# An antibody Fv against ribonuclease P protein component 4

The target, ribonuclease P protein component 4 from unclassified Candidatus Micrarchaeota: MNAEEIARERIRKLLQMAREVLGKDEKLSKRYVELAKRIAMRHRIKLGNKLFCKKCGTIFVQGKTLRVRVSNKIPVYVCLACGAARKVGARATFK

The starting Fv: VH: QITLKESGPTLVKPTQTLTLTCTVSGFSLTSYVVHWIRQPPGKALEWLGVIYRKGITDYNAAFMSRLTITKDNSKNQVVLTMNNMDPVDTATYYCARSSLTISAFDYWGQGTLVTVSS VL: DIQMTQSPSSLSASVGDRVTITCKASQDVFKVLAWYQQKPGKAPKLLIYDASTRFTGVPDRFSGSGYGTDFTFTISSLQPEDIATYFCQQLNQEPLTFGQGTKLEIK

Predicted structure:
Amino acid sequence: MNAEEIARERIRKLLQMAREVLGKDEKLSKRYVELAKRIAMRHRIKLGNKLFCKKCGTIFVQGKTLRVRVSNKIPVYVCLACGAARKVGARATFK
Amino acid sequence: QITLKESGPTLVKPTQTLTLTCTVSGFSLTSYVVHWIRQPPGKALEWLGVIYRKGITDYNAAFMSRLTITKDNSKNQVVLTMNNMDPVDTATYYCARSSLTISAFDYWGQGTLVTVSS
Amino acid sequence: DIQMTQSPSSLSASVGDRVTITCKASQDVFKVLAWYQQKPGKAPKLLIYDASTRFTGVPDRFSGSGYGTDFTFTISSLQPEDIATYFCQQLNQEPLTFGQGTKLEIK
Repeated sequence: MNAEEIARERIRKLLQMAREVLGKDEKLSKRYVELAKRIAMRHRIKLGNKLFCKKCGTIFVQGKTLRVRVSNKIPVYVCLACGAARKVGARATFK
Repeated sequence: QITLKESGPTLVKPTQTLTLTCTVSGFSLTSYVVHWIRQPPGKALEWLGVIYRKGITDYNAAFMSRLTITKDNSKNQVVLTMNNMDPVDTATYYCARSSLTISAFDYWGQGTLVTVSS
Repeated sequence: DIQMTQSPSSLSASVGDRVTITCKASQDVFKVLAWYQQKPGKAPKLLIYDASTRFTGVPDRFSGSGYGTDFTFTISSLQPEDIATYFCQQLNQEPLTFGQGTKLEIK
């Protein structure tokens, strides 16, 4: 497994850990997101805007930290932690 | 003990502005999100809007031109202001909280009936 | 807007009966659905969230199931104190919307 593949696996694990700890420790959840962002930056991996709130760093979990609004047929992600809203495209997925 | 209590006038004349205060206890407005909901007599509940922990608001589009939600974290108060009241706005008004762990309104105030009449 | 349609609008049942209420969403709400009990003159009380998770202190006779658009709420053995109106609510998409309610009466 090359360095980029290892980095992607570490990012996936950190984001999953952020989801799992969210209801127990919100600060730790945000810390896991921050660590995932630092790994992605080092390896120039794009994360997009569908995984976590870019304003406050909260991991998105459907119905818990993420709510959807539709504006002119475009989905808008609303962060339930801070209320920040951001249009999301059909592309730009992390793999 | 977690409580929410709505207070304000129970009778409002058409065109007047309604102001209701939700006073909370047993939790912090920096940790929980508060919503306003109303129920016209004999009808379904209607979601009015929300104020998030950091003070950002979002409103039901049907009401957003007349509706303002504000809060004061240190006073444990969330305030609903609704302009240009009409007899169709007669309803019981509730505040309710939500959190990042329960995808629902887990605690509600007792509600206050607001009648809009000449 | 996501419309929530409950059925039946009212029903009458005897103590001990199994009661089933359905809720249909006009669009996918995944599992982001709650059930509430509202007695006359009182605020709603949360019973079920995430389609099937009972809220703290809710008796075991109350249950929920479903995913996507079709949801079911069940009272396994009706008790006299269960006379109320029951509502579903989706919290997946703004505006948050409620079913129009099911009025439950006991014979």

The site spans a target loop from Gln62 to Thr65, a strand from Arg67 to Val70, and a hairpin from Val78 to Ala84, with helical Gly23 and Glu26 alongside. Binder residues are marked HC (heavy chain) or LC (light chain) and numbered sequentially along each chain. All structures and binding outcomes here are computed predictions, and none is a measurement.

Each trial is compared with the reference, the best design so far.

## The light chain against the loop and strand

Problem: LC Glu94 rests against target Arg67, forms a salt bridge with Arg69 and shares a backbone hydrogen bond with Val68. What follows from changing LC glutamate 94 to valine?

Solution: The variant scores below the reference, and the model cannot place it reliably. The lost charge need not be the cause: a branched, nonpolar side chain may simply sit poorly between these arginines.

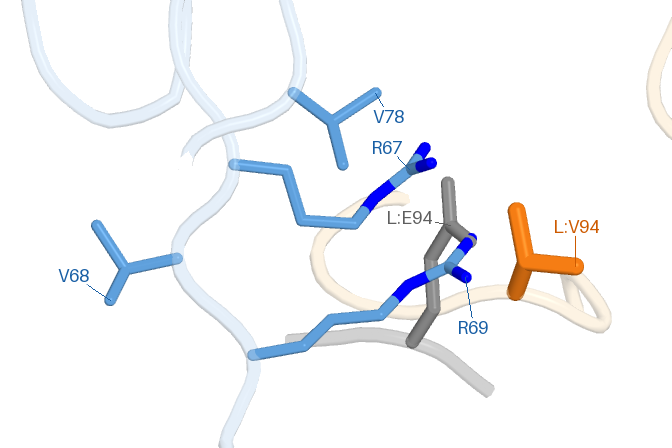
LC glutamate 94 to valine, with the old side chain gray, the new one orange, and target Arg67, Val68, Arg69 and Val78 blue. Only one of the repeated predictions is pictured each time, with dashes for its possible hydrogen bonds; the text follows the consensus of the predictions, so the two can differ.

Problem: LC Leu96 lies against target Arg67. How does LC leucine 96 to aspartate fare?

Solution: By the model, binding is less likely, and the pose is uncertain. Arginine has a hydrocarbon stem and a flat face, which leucine probably covers better than a short acid can.

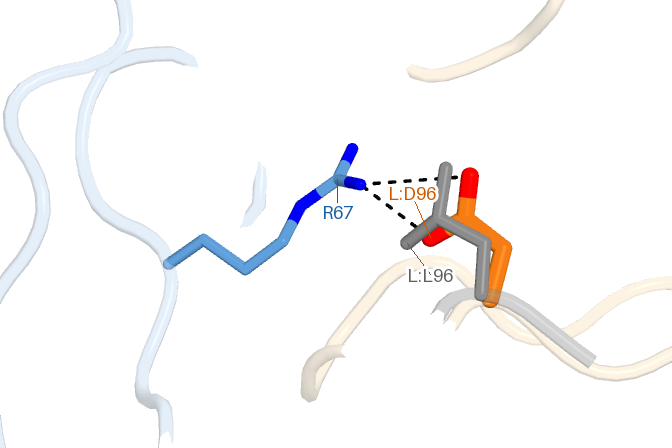
LC leucine 96 to aspartate, beside target Arg67.

Problem: LC Val32 meets target Gly63. What happens on changing LC valine 32 to tyrosine?

Solution: It scores far below the reference, with no dependable pose. Valine lies directly against the loop's backbone, so there may be no room for a ring.

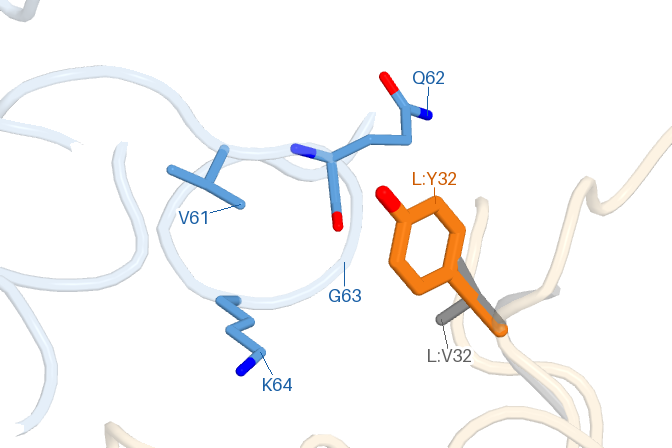
LC valine 32 to tyrosine, laid onto the earlier pose beside target Val61, Gln62, Gly63 and Lys64.

Problem: LC Phe30 leans on target Gln62, while LC Glu94 engages target Arg67, Val68 and Arg69. What comes of LC phenylalanine 30 to asparagine with LC glutamate 94 to serine?

Solution: The pair scores about level with the reference and is not kept. LC Asn30 only grazes target Gln62, while LC Ser94 retains the backbone bond to target Val68 and touches Arg69. Neither the ring nor this salt bridge seems essential, though the substitutions could offset each other.

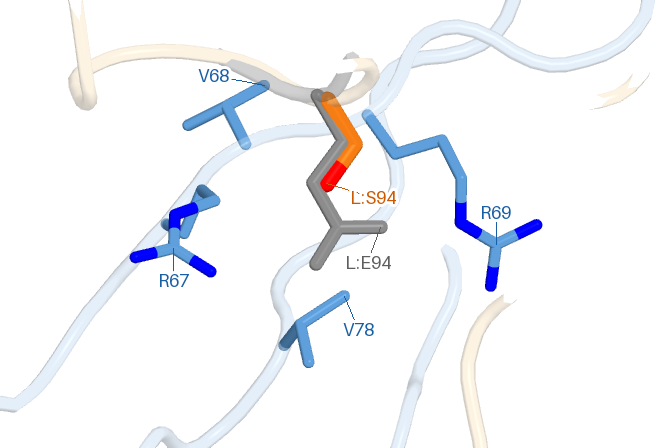
LC glutamate 94 to serine, with target Arg67, Val68, Arg69 and Val78.

Problem: The backbone of LC Leu91 hydrogen-bonds to target Arg67. What does LC leucine 91 to tryptophan do?

Solution: The model finds binding less likely and settles on no clear arrangement. A bulky indole may displace the backbone that makes this bond.

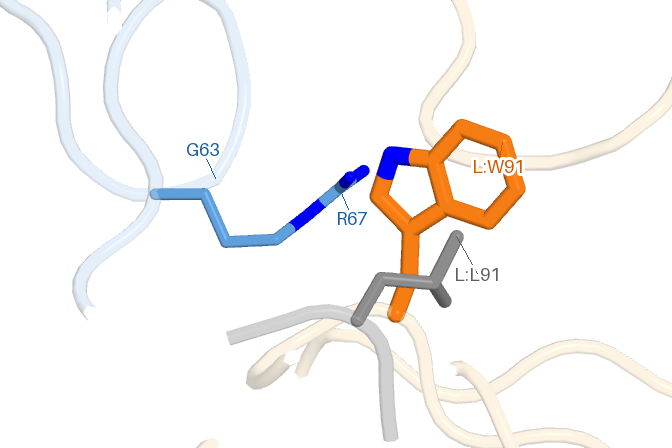
LC leucine 91 to tryptophan, near target Gly63 and Arg67.

Problem: LC Gln93 brushes target Arg67, Val68 and Val70, and LC Leu96 contacts that same arginine. What about LC glutamine 93 to lysine with LC leucine 96 to glutamate?

Solution: This scores far below the reference, still the starting design, and its contacts are uncertain. The aspartate trial casts suspicion on the acid, but the lysine may contribute.

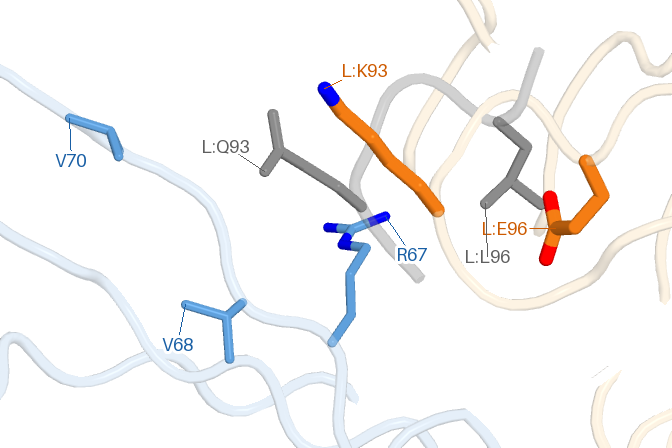
LC glutamine 93 to lysine and leucine 96 to glutamate, with target Arg67, Val68 and Val70.

## CDR-H2 and the CDR3 loops

Problem: HC Tyr52 covers target Val78, Leu80, Cys82 and Gly83. Where does HC tyrosine 52 to phenylalanine land?

Solution: It scores above the reference and is carried forward. The ring keeps the same neighbours, and HC Asp58 now nestles against target Arg69, its salt-bridge partner. This largely nonpolar patch plausibly prefers a ring with no hydroxyl to bury.

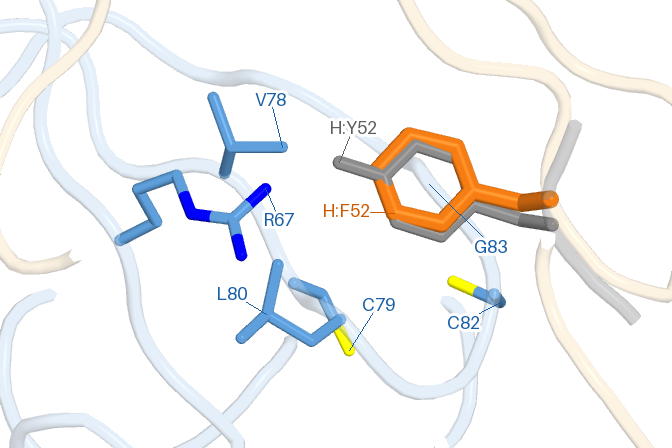
HC tyrosine 52 to phenylalanine, with target Val78, Leu80, Cys82 and Gly83.

Problem: With LC Leu96 resting on target Arg67, what is the effect of LC leucine 96 to tryptophan?

Solution: Binding becomes far less likely, by the model, and no trustworthy pose emerges. Aromatic rings can stack on arginine, but this space may be too small for one.

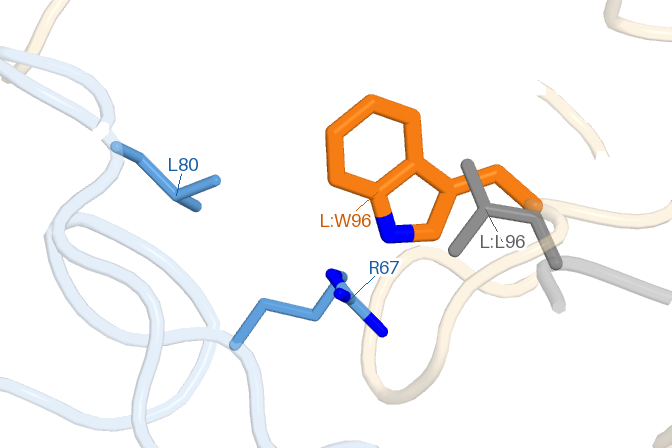
LC leucine 96 to tryptophan, near target Arg67 and Leu80.

Problem: HC Asp58 pairs with target Arg69, and HC Leu100 contacts target Thr65, Leu80 and Ala81. How does HC aspartate 58 to lysine fare alongside HC leucine 100 to methionine?

Solution: The variant scores far below the reference and cannot be placed with confidence. Turning a salt bridge into repulsion is the likelier cause, although neither substitution is tested alone.

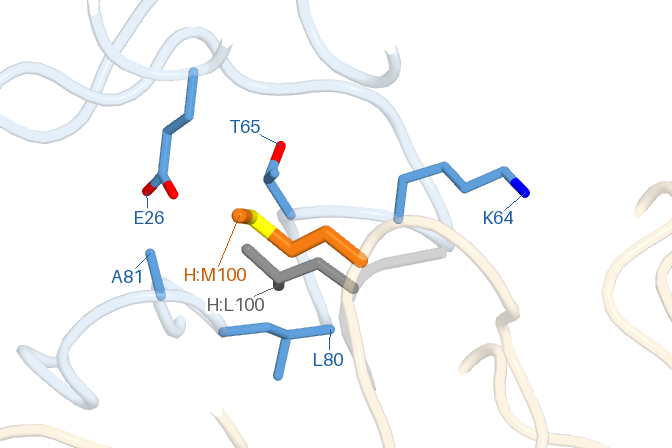
HC leucine 100 to methionine, with target Glu26, Lys64, Thr65, Leu80 and Ala81.

Problem: In the current reference, HC Lys54 makes no consistent target contact. LC Asn92 hydrogen-bonds to target Gln62 and, backbone to backbone, to Val68. What results from HC lysine 54 to threonine with LC asparagine 92 to valine?

Solution: The model rates this pair more likely to bind, and both substitutions enter the reference. HC Thr54 sits against target Cys82 and hydrogen-bonds to its backbone. LC Val92 loses the bond to target Gln62 but keeps the one to Val68. The new hairpin bond may help, but the credit cannot be divided.

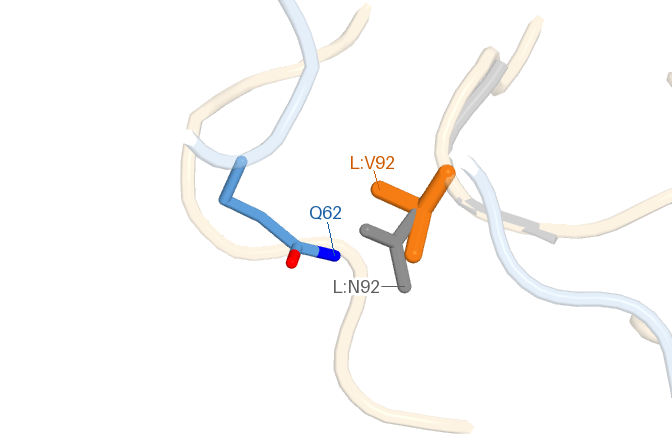
LC asparagine 92 to valine, beside target Gln62.

Problem: LC Leu96 still adjoins target Arg67. How does the model judge LC leucine 96 to tyrosine?

Solution: It scores far below the reference, leaving the pose unresolved. As with tryptophan, a rigid ring probably crowds a space that suits a smaller aliphatic group.

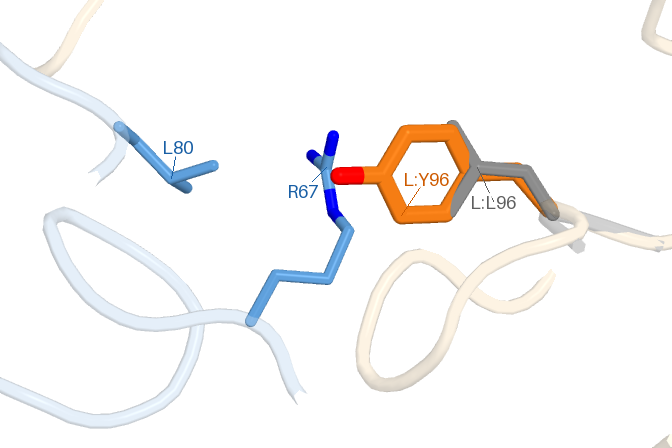
LC leucine 96 to tyrosine, laid onto the earlier pose near target Arg67 and Leu80.

Problem: HC Thr54 touches target Cys82 and bonds to its backbone. What happens with HC threonine 54 to serine?

Solution: Serine scores below the reference. Both interactions persist, so the contacts do not explain the drop. Threonine's methyl group may help orient the hydroxyl.

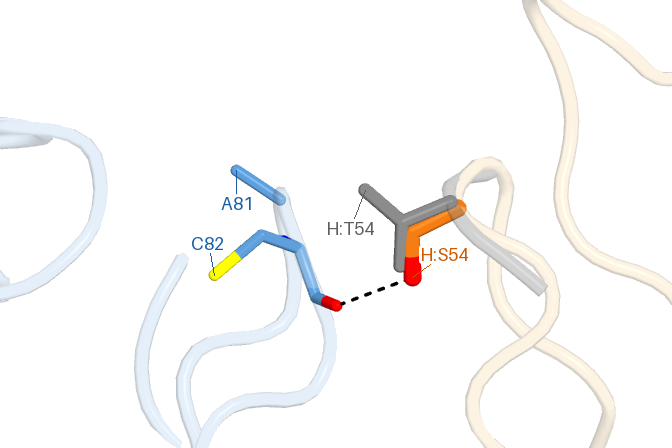
HC threonine 54 to serine, beside target Ala81 and Cys82.

Problem: HC Leu100 sits among target Thr65, Leu80 and Ala81. What follows from HC leucine 100 to glutamine?

Solution: The variant is less likely to bind, by the model. Glutamine still reaches target Thr65 and Ala81 but loses Leu80, suggesting that a polar amide cannot replace leucine-to-leucine packing.

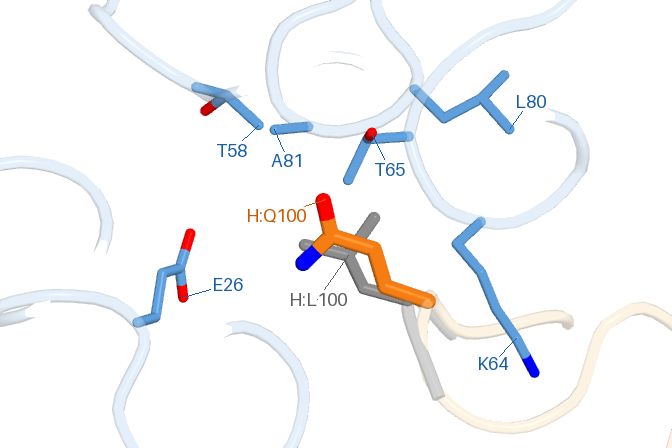
HC leucine 100 to glutamine, with target Glu26, Thr65, Leu80 and Ala81.

## CDR-H1 and the surrounding loops

Problem: HC Val33 only skims target Leu80. What does HC valine 33 to methionine bring?

Solution: Methionine scores above the reference and is kept. It now presses against target Leu80, probably because its longer, flexible side chain spans a gap that valine leaves.

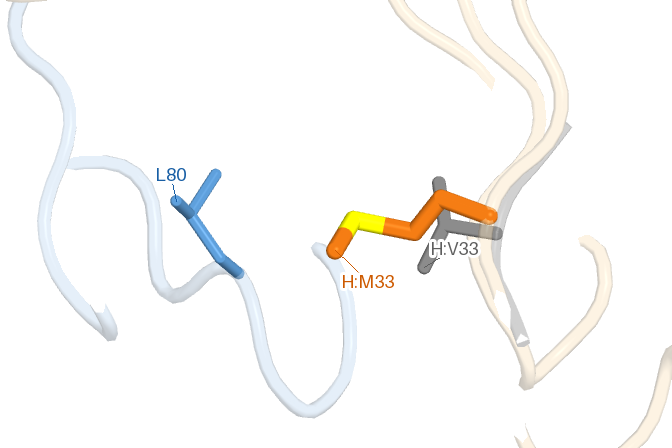
HC valine 33 to methionine, beside target Leu80.

Problem: LC Asp50 makes glancing contact with target Lys64. How does LC aspartate 50 to arginine compare?

Solution: By the model, it is less likely to bind. The contact remains marginal and explains little, though repulsion from the lysine could act across the gap.

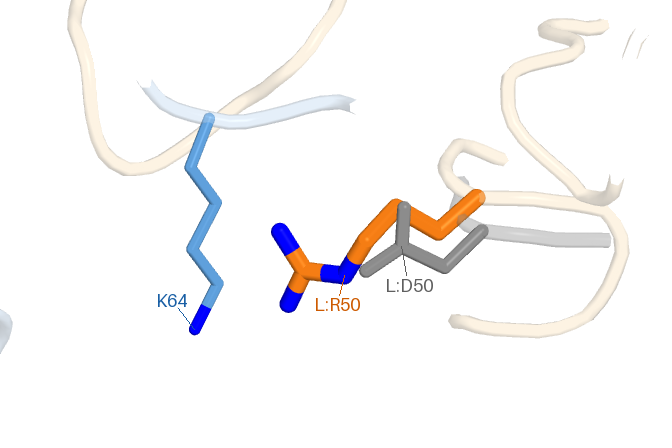
LC aspartate 50 to arginine, near target Lys64.

Problem: HC Ile56 lies on target Gly83, and LC Leu96 on target Arg67. What comes of HC isoleucine 56 to lysine with LC leucine 96 to isoleucine?

Solution: The pair scores about even with the reference, which stays in place. Both contacts survive, although HC Lys56 approaches the like charge of target Lys55. Isoleucine appears to preserve the size and nonpolar character of leucine, unless opposing effects are cancelling.

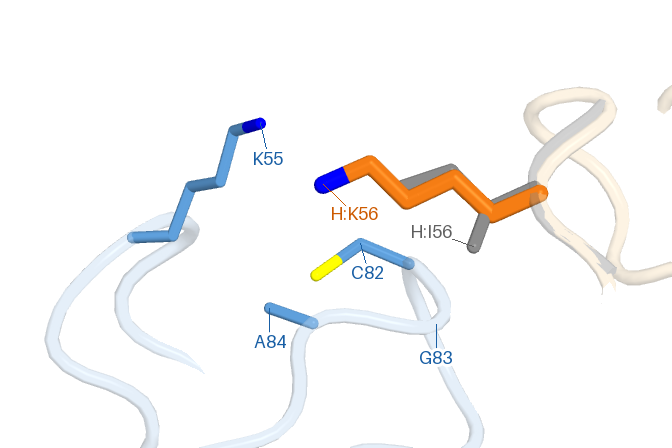
HC isoleucine 56 to lysine, with target Lys55, Cys82, Gly83 and Ala84.

## The whole interface

The best design overall: VH: QITLKESGPTLVKPTQTLTLTCTVSGFSLTSYMVHWIRQPPGKALEWLGVIFRTGITDYNAAFMSRLTITKDNSKNQVVLTMNNMDPVDTATYYCARSSLTISAFDYWGQGTLVTVSS VL: DIQMTQSPSSLSASVGDRVTITCKASQDVFKVLAWYQQKPGKAPKLLIYDASTRFTGVPDRFSGSGYGTDFTFTISSLQPEDIATYFCQQLVQEPLTFGQGTKLEIK

It carries HC Met33, HC Phe52, HC Thr54 and LC Val92, scores far above the start, and has a confidently predicted interface.

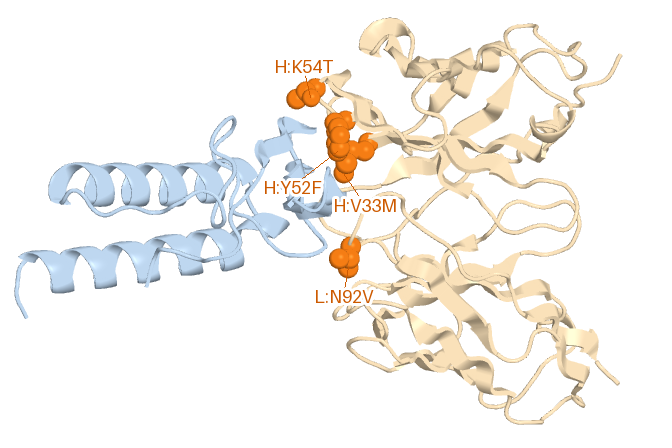
The final complex, with the target pale blue, the binder pale orange, and side chains that differ from the start as orange spheres.

The predictions favor nonpolar cover around target Leu80: methionine at HC 33, phenylalanine at HC 52 and leucine at HC 100. At HC 54 they prefer threonine to serine against target Cys82. The modelled interface also retains salt bridges from HC Asp58 to target Arg69 and from the untested HC Arg53 to target Glu26.

Along the strand, LC 92 and LC 94 hold target Val68 through their backbones, with glutamate or perhaps serine preferred to valine at LC 94. Target Arg67 appears to want a medium-sized aliphatic partner at LC 96.

The predictions argue against large rings at LC 32, 91 and 96, acids at LC 96, glutamine at HC 100, and positive charge at LC 50 and probably HC 58.